The target is an AprI/Inh family metalloprotease inhibitor from Pseudomonadota.

Target sequence: MASSLVLPSAGSLAGQWVITDKGVSCRVRLETQEMSSANGYALTLLTPCPEQLLPASSVAWRPAPDGIELLAHDGSSTVFFSREGNHYRSDIWNDTGKILKRKAG

Starting antibody Fv, with heavy (HC) and light (LC) chains each numbered sequentially: VH: QVQLQQSGPRLVRPSQTLSLTCAISGDSITASNVQWSWIRQSPSRGLEWLGRTLYNDKFWNDYAVSVKSRITVNPDTSRNQFTLQLNSVTPEDTALYYCARAVHLKGISFFDYWGQGTLVTVSS VL: QSALTQPASVSGSPGQSITISCTGTSSDIGGSNSVTWYQQHPDKAPKVLLYYVNRRPSGVSSRFSGSKSGNTASLTISGLQAEDQADYHCSSSTSNSQAVFGGGTKLTVL

In silico complex, binder last:
Amino acid sequence: MASSLVLPSAGSLAGQWVITDKGVSCRVRLETQEMSSANGYALTLLTPCPEQLLPASSVAWRPAPDGIELLAHDGSSTVFFSREGNHYRSDIWNDTGKILKRKAG
Amino acid sequence: QVQLQQSGPRLVRPSQTLSLTCAISGDSITASNVQWSWIRQSPSRGLEWLGRTLYNDKFWNDYAVSVKSRITVNPDTSRNQFTLQLNSVTPEDTALYYCARAVHLKGISFFDYWGQGTLVTVSS
Amino acid sequence: QSALTQPASVSGSPGQSITISCTGTSSDIGGSNSVTWYQQHPDKAPKVLLYYVNRRPSGVSSRFSGSKSGNTASLTISGLQAEDQADYHCSSSTSNSQAVFGGGTKLTVL
């Protein structure tokens, strides 16, 4: 089986993103500051996020094969976003769920 | 074709360190979209994932909570291999140990290539 | 103890169909389609049969099929053959989570 895609680095993924689901959205920043307890990097909320959109336990992130993983303080996964073109989707197999997309302009 | 070849001692005394090596051919330990894992199997516990290493701008290691205080997985890019070190073993660590590659596909993973297995006995 | 529950054994006759269940929780089986089934013959490493609940890798017979409802995944083997006699393991794993496994099911072909 041949290798697939080259994974983006944490530096390339860092910055501001918008999470959207069912017309509700919030903004977050994927930081490059390490959070060793989570084995990842810090995640900062830039606007309030409803629990249904983003679990309050989501405080870190890291790049993952074919996606971006959001993490709780202890490193457990809270949301996994799969790569889908130029954005990421939390339930890519059913073509539904949350969308994680770079903040435009 | 990907092959995983295991090596290491088959008898380890209690309180010592279990060390196993998995050599990779047909793929690279820094390959994208894959993980390199250690899994063990015993009659009482079945298959049990222990830990993994993967490369994504650096090596990321993750370990099962049950062994996190005692385990280390070390990638070695120059030899294209990875090792398992499990410290302070007891007879409960007696098991058939496998290394395995997991592929990632749209947010899931599964183990598509396995080593041949190494039965490690921990006893006096 | 395993996080996923499978029957310890099942049996069937050649030509029949059997189903092996794998029950977990909403945090593994119920919450995602990350279910994988492995076949393991004696003295061999496990081999993937199905991933993503019901997707077959190249070379796996269409006699193997999978489904999921709620917190339970199922592997169905139709047209049983003698070589199907093996252990079958279910697993749930996401890209960065721990893999969890069922306890395994021994299939005997009578």

All structures and effects on binding are computed predictions, presumably reasonable guesses but not measurements.

## Mutant 1: HC His104

In the HC p.His104Val mutant, the binder's predicted hold on the target is essentially unchanged. In CDR-H3, histidine rests against target Pro65; valine keeps that contact and adds target Asp66. The imidazole appears dispensable, and the starting design remains the current lead.

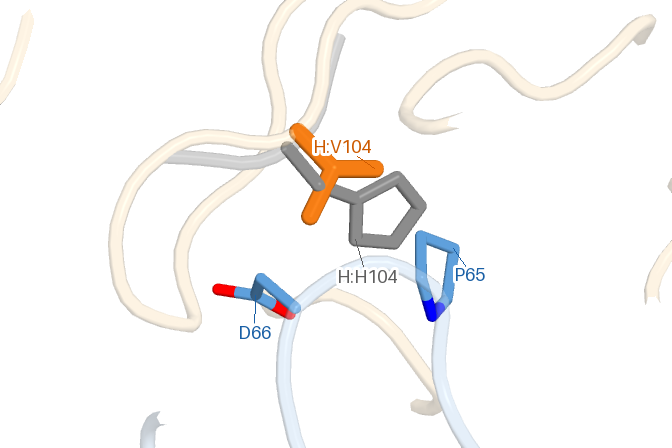
HC p.His104Val, with the old side chain gray, the new one orange, and target Pro65 and Asp66 blue. The close-ups each come from a single predicted structure, whose polar contacts are dashed; the text follows the consensus of the predictions, so the two can differ.

## Mutant 2: HC Asn33 and Gly107

As modelled, the HC p.Asn33Trp + p.Gly107Glu mutant may well bind far less tightly than the current lead. Asn33 in CDR-H1 grazes target Leu5, Leu7 and Pro65, while Gly107 in CDR-H3 skirts target Asp66, Phe80 and Ser82. The mutant cannot be placed reliably. Crowding by tryptophan or repulsion between glutamate and target Asp66 could be responsible.

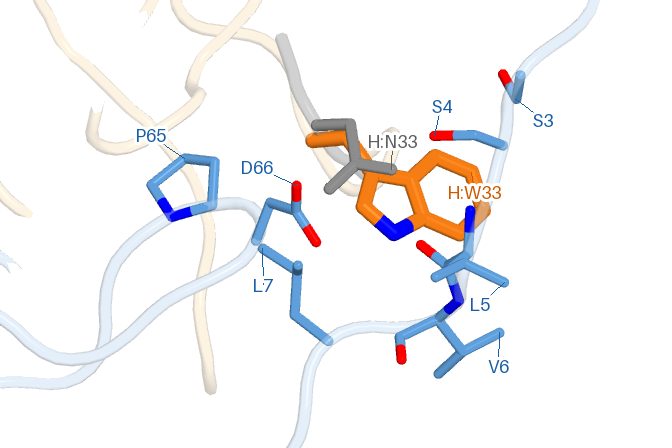
HC p.Asn33Trp, laid onto the lead's pose beside target Leu5, Leu7 and Pro65.

## Mutant 3: HC His104

The computed interface after HC p.His104Phe is plausibly as stable as before. Phenylalanine meets target Pro65 as histidine does. Like valine, it suggests that this contact accepts different shapes, and the swap is not retained.

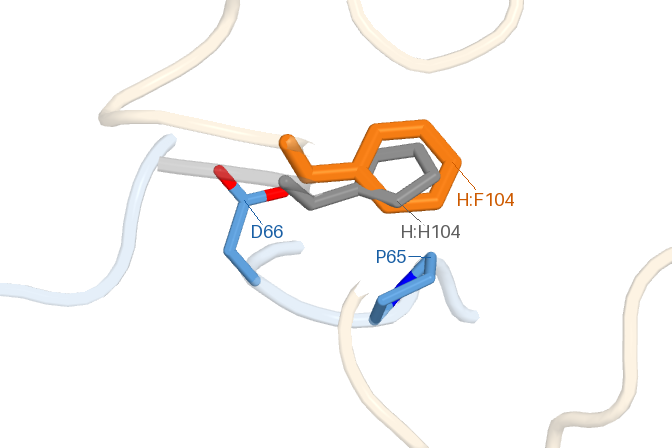
HC p.His104Phe beside target Pro65 and Asp66.

## Mutant 4: HC Trp60

Against the target, HC p.Trp60Val is predicted to perform far worse than the current lead. The CDR-H2 indole spreads across target Asn39, Gly40, Tyr41, Arg62 and Pro63. With valine, no dependable binding mode emerges, probably because a small branched group cannot cover so broad a patch.

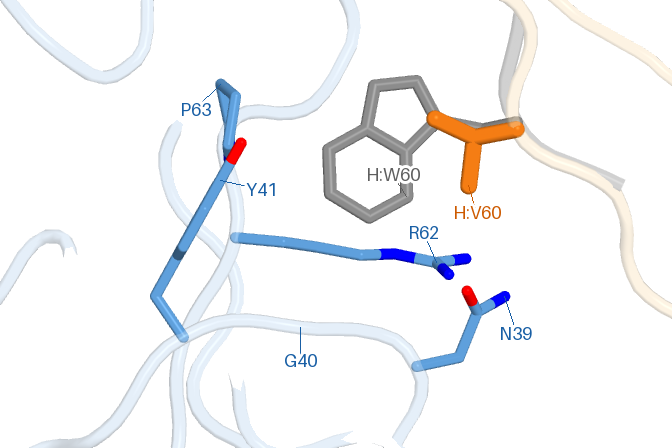
HC p.Trp60Val, laid onto the lead's pose beside target Asn39, Tyr41, Arg62 and Pro63.

## Mutant 5: HC Lys58

Versus the current lead, HC p.Lys58Asn is expected to be a much weaker binder. The CDR-H2 lysine forms a salt bridge with target Glu34, whereas the mutant's placement is uncertain. Asparagine gives up both length and positive charge, and either may matter.

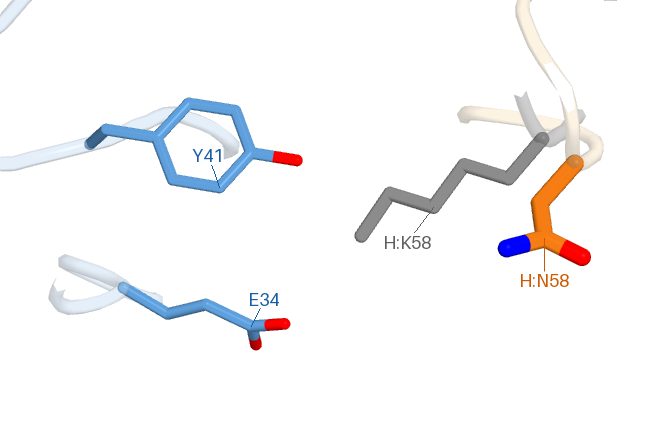
HC p.Lys58Asn near target Glu34 and Tyr41.

## Mutant 6: HC Arg52 and Ile108

In the HC p.Arg52Glu + p.Ile108Ser mutant, the modelled hold on the target is far weaker. Arg52 in CDR-H2 lies near the like-charged target Arg62, and Ile108 in CDR-H3 leans on target Trp93. Charge reversal looks attractive, yet no convincing complex results. Losing the hydrophobic contact may outweigh any benefit, or the binder may need its arginine; the pair cannot distinguish these explanations.

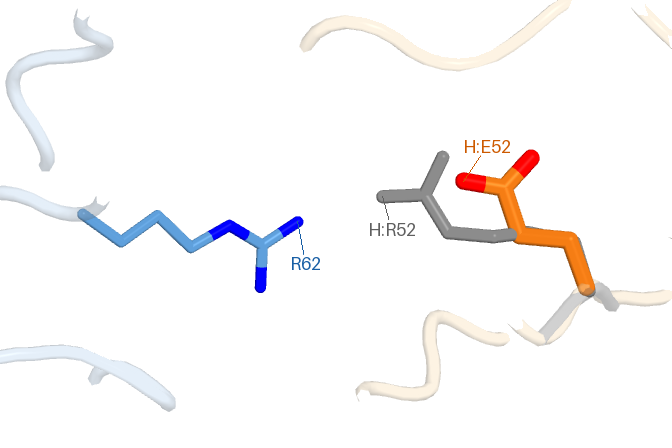
HC p.Arg52Glu, laid onto the lead's pose near target Arg62.

## Mutant 7: HC Lys58 and Lys106

The HC p.Lys58Arg + p.Lys106Gly mutant is predicted to bind more tightly than the current lead. Arg58 stays positive but trades the salt bridge to target Glu34 for a glancing contact with target Tyr41. In CDR-H3, Gly106 gives up lysine's packing against target Ile92 and Trp93 while preserving backbone hydrogen bonds to target Asp66 and Trp93. Elsewhere, LC Asn96 gains a backbone hydrogen bond to target Glu69.

These contacts do not readily explain the gain, although glycine might let the loop settle more comfortably. Both swaps are carried forward.

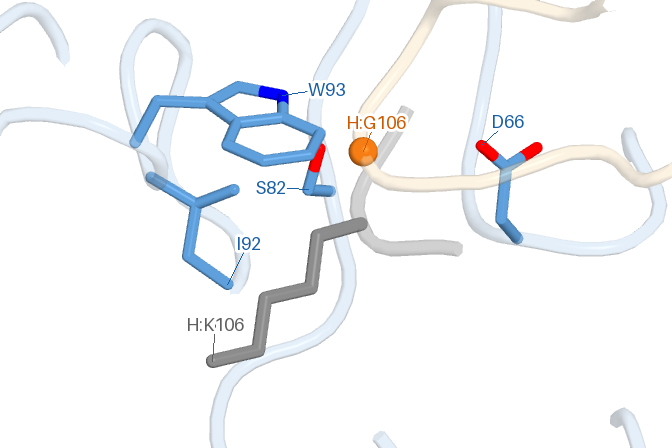
HC p.Lys106Gly beside target Asp66, Ile92 and Trp93.

## Mutant 8: HC Ser32 and LC Asn96

The modelled interface after HC p.Ser32His + LC p.Asn96Arg is plausibly less stable. In CDR-H1, histidine exchanges serine's hydrogen bond to the target Leu5 backbone for contact with target Val6. In CDR-L3, arginine lies against target Glu69 and Phe80 but lacks asparagine's hydrogen bonds to target Arg62 and Glu69. The new packing apparently fails to repay the lost bonds.

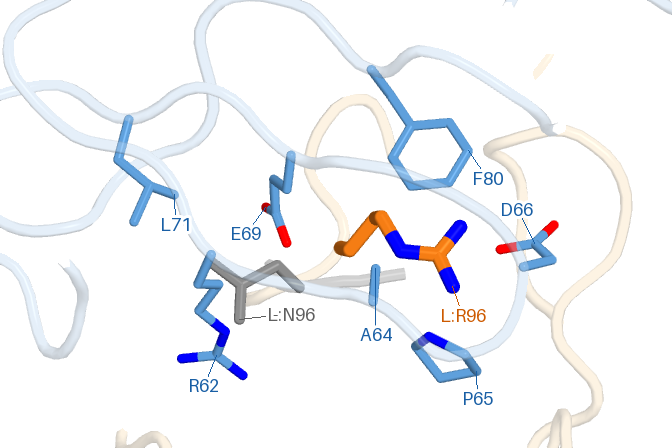
LC p.Asn96Arg near target Arg62, Glu69 and Phe80.

## Mutant 9: HC Asn33 and His104

HC p.Asn33Ser + p.His104Phe is expected to perform far worse than the current lead. Serine keeps only part of asparagine's faint contact, at target Leu5 and Pro65, while phenylalanine preserves packing against target Pro65 and Asp66. Farther away, HC Leu54 parts from target Pro65, HC Trp60 parts from target Pro63, and LC Ser95 loses its hydrogen bond to target Asp66. Since Phe104 alone is neutral in the starting design, suspicion falls on Ser33, though a joint effect remains possible.

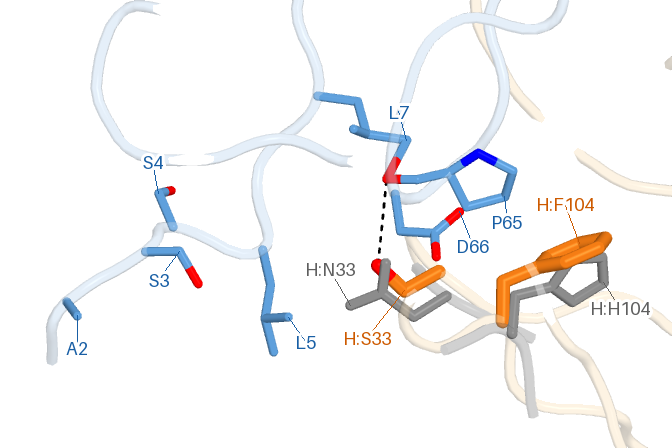
HC p.Asn33Ser + p.His104Phe near target Leu5, Leu7, Pro65 and Asp66.

## Mutant 10: HC Leu105 and LC Tyr52

Versus the current lead, HC p.Leu105Met + LC p.Tyr52Phe is predicted to be the weaker binder by far. Both original residues, in CDR-H3 and CDR-L2 respectively, press against target Trp93, and the mutant has no well-defined pose. The swaps are conservative, which suggests that leucine's branching, tyrosine's hydroxyl or both help shape this site.

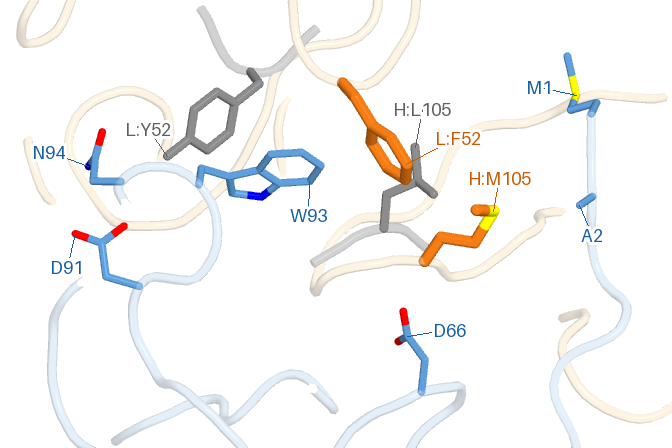
HC p.Leu105Met + LC p.Tyr52Phe around target Asp66, Trp93 and Asn94.

## Mutant 11: HC His104 and LC Asn96

In the HC p.His104Phe + LC p.Asn96Ser mutant, the computed hold is much weaker. His104 touches target Pro65 and Asp66, and Asn96 hydrogen-bonds to target Arg62 and Glu69; the mutant's contacts cannot be assigned with confidence. Serine may be too short to sustain that polar network, although its effect is not isolated.

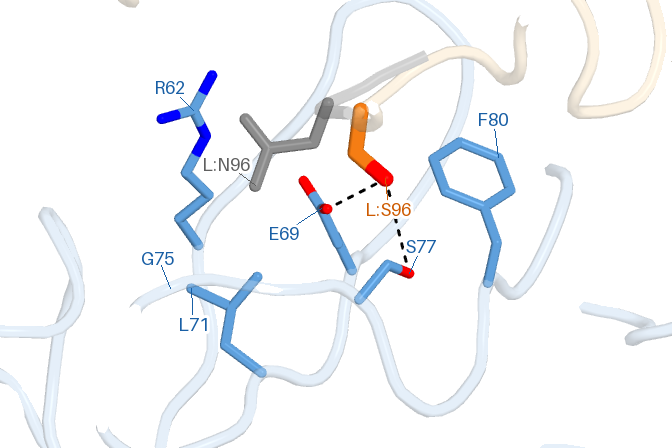
LC p.Asn96Ser near target Arg62, Glu69 and Phe80.

## Mutant 12: HC Arg52 and Gly106

The HC p.Arg52Trp + p.Gly106Phe mutant is expected to bind far less tightly than the current lead. It removes the like charge near target Arg62 and adds a ring where the binder's backbone bonds to target Asp66 and Trp93. No trustworthy arrangement results, perhaps because one or both sites lack room for an aromatic group.

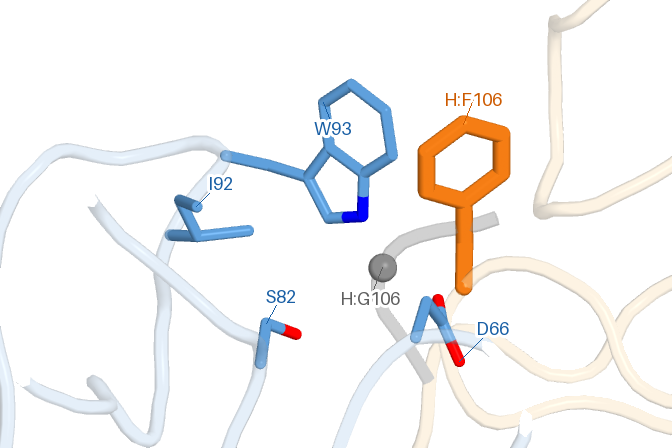
HC p.Gly106Phe beside target Asp66, Ser82, Ile92 and Trp93.

## Mutant 13: HC Asn33

The interface after HC p.Asn33Val is predicted to be far less stable. Asparagine only brushes target Leu5, Leu7, Pro65 and Asp66, yet this swap alone leaves the binding mode unresolved. Such light contacts do not explain the loss. The amide may support the loop's conformation, which would also fit the mutants containing tryptophan or serine here.

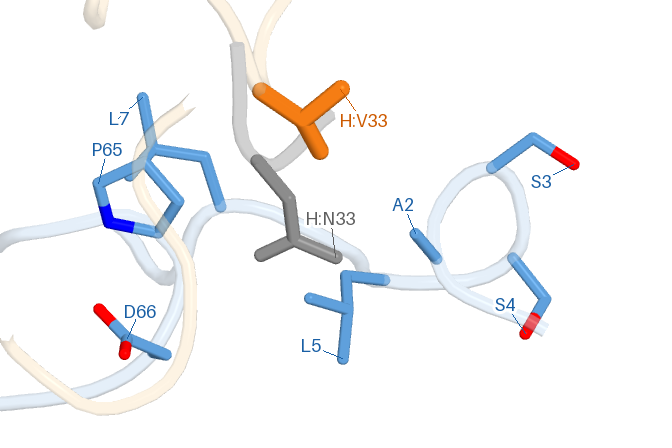
HC p.Asn33Val near target Leu5, Leu7, Pro65 and Asp66.

## Mutant 14: HC Gln35 and LC Ser95

Against the target, HC p.Gln35Ala + LC p.Ser95Tyr is predicted to outperform the current lead. Neither glutamine nor alanine at the CDR-H1 site makes lasting contact with the target. In CDR-L3, tyrosine retains serine's hydrogen bond to target Asp66 and contact with target Phe80, and also reaches target Ala64, Pro65 and Glu69. HC Asn56 gains packing against target Pro63 and Ala64, while HC His104 loses packing against target Pro65, and LC Asn96 against target Arg62.

The ring's wider coverage is a reasonable explanation, but alanine could contribute indirectly. Both swaps join the lead.

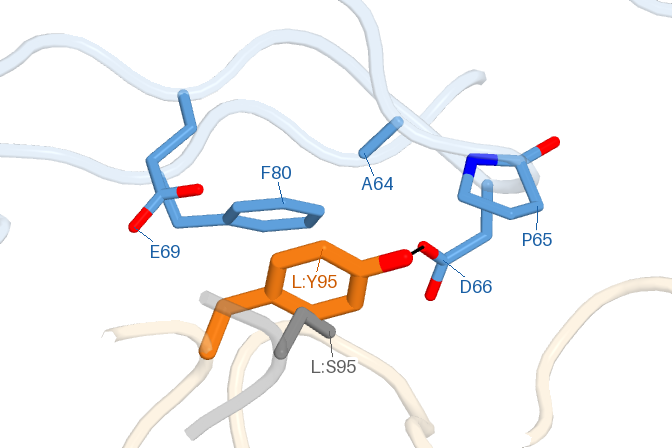
LC p.Ser95Tyr among target Ala64, Pro65, Asp66, Glu69 and Phe80.

## Mutant 15: HC Leu54

Versus the current lead, HC p.Leu54Tyr is expected to be a much stronger binder. In this background, the CDR-H2 leucine has no persistent target contact. Tyrosine lies against target Ala64 and Pro65 and hydrogen-bonds to the backbone of target Pro63. HC His104 gains packing against target Pro65 and Asp66, and the HC Leu105 backbone bonds to that aspartate. In exchange, HC Ser32 leaves target Leu7, and HC Asn56 loses its hydrogen bond to target Pro63 and its contact with target Ala64.

A ring tipped with a hydroxyl seems well suited to small nonpolar residues beside an accessible backbone. The swap is kept.

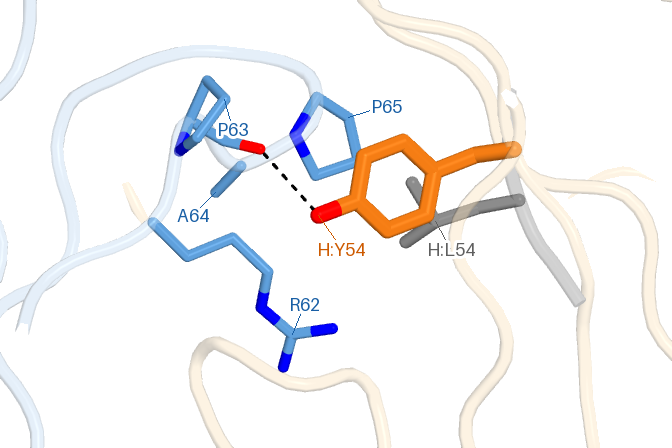
HC p.Leu54Tyr beside target Arg62, Pro63, Ala64 and Pro65.

## What the target wants

The best design overall carries HC p.Gln35Ala + p.Leu54Tyr + p.Lys58Arg + p.Lys106Gly + LC p.Ser95Tyr. Its interface is confidently modelled, and it is predicted to bind far better than the start.

Its sequence: VH: QVQLQQSGPRLVRPSQTLSLTCAISGDSITASNVAWSWIRQSPSRGLEWLGRTYYNDRFWNDYAVSVKSRITVNPDTSRNQFTLQLNSVTPEDTALYYCARAVHLGGISFFDYWGQGTLVTVSS VL: QSALTQPASVSGSPGQSITISCTGTSSDIGGSNSVTWYQQHPDKAPKVLLYYVNRRPSGVSSRFSGSKSGNTASLTISGLQAEDQADYHCSSSTYNSQAVFGGGTKLTVL

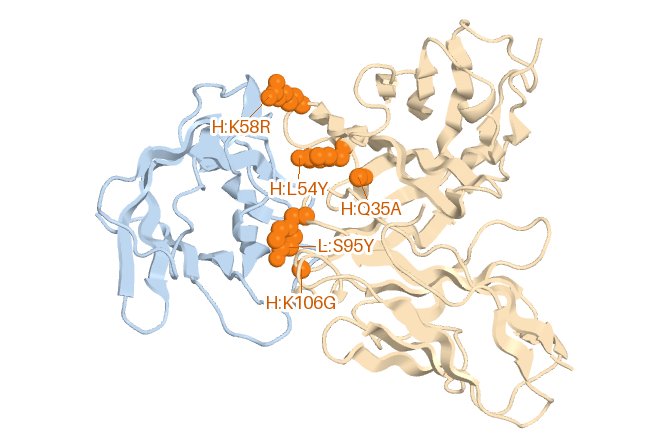
The whole complex, with the target pale blue, the binder pale orange, and side chains that differ from the start as orange spheres.

The predictions favor aromatic coverage around the target's Arg62 to Asp66 segment: tryptophan at HC 60, tyrosine at HC 54 and, less certainly, tyrosine at LC 95, which ends up against target Glu69 and Phe80. Target Asp66 takes backbone hydrogen bonds from HC Leu105, Gly106 and Gly107, while target Trp93 is flanked by HC Ile108, LC Tyr52 and LC Arg55. HC 58 appears to need a long, positive side chain, and its arginine bridges to target Glu34 in the best design. HC Asp62, never varied, pairs with target Arg62.

They also favor keeping asparagine at HC 33 and probably at LC 96, whereas HC 104 tolerates valine or phenylalanine alone in the starting design. Shrinking HC Trp60 or placing a short, neutral residue at HC 58 is disfavored. Paired swaps further caution against adding bulk at HC 106 or 107, altering the residues around target Trp93, and replacing HC Arg52 merely because its charge looks misplaced.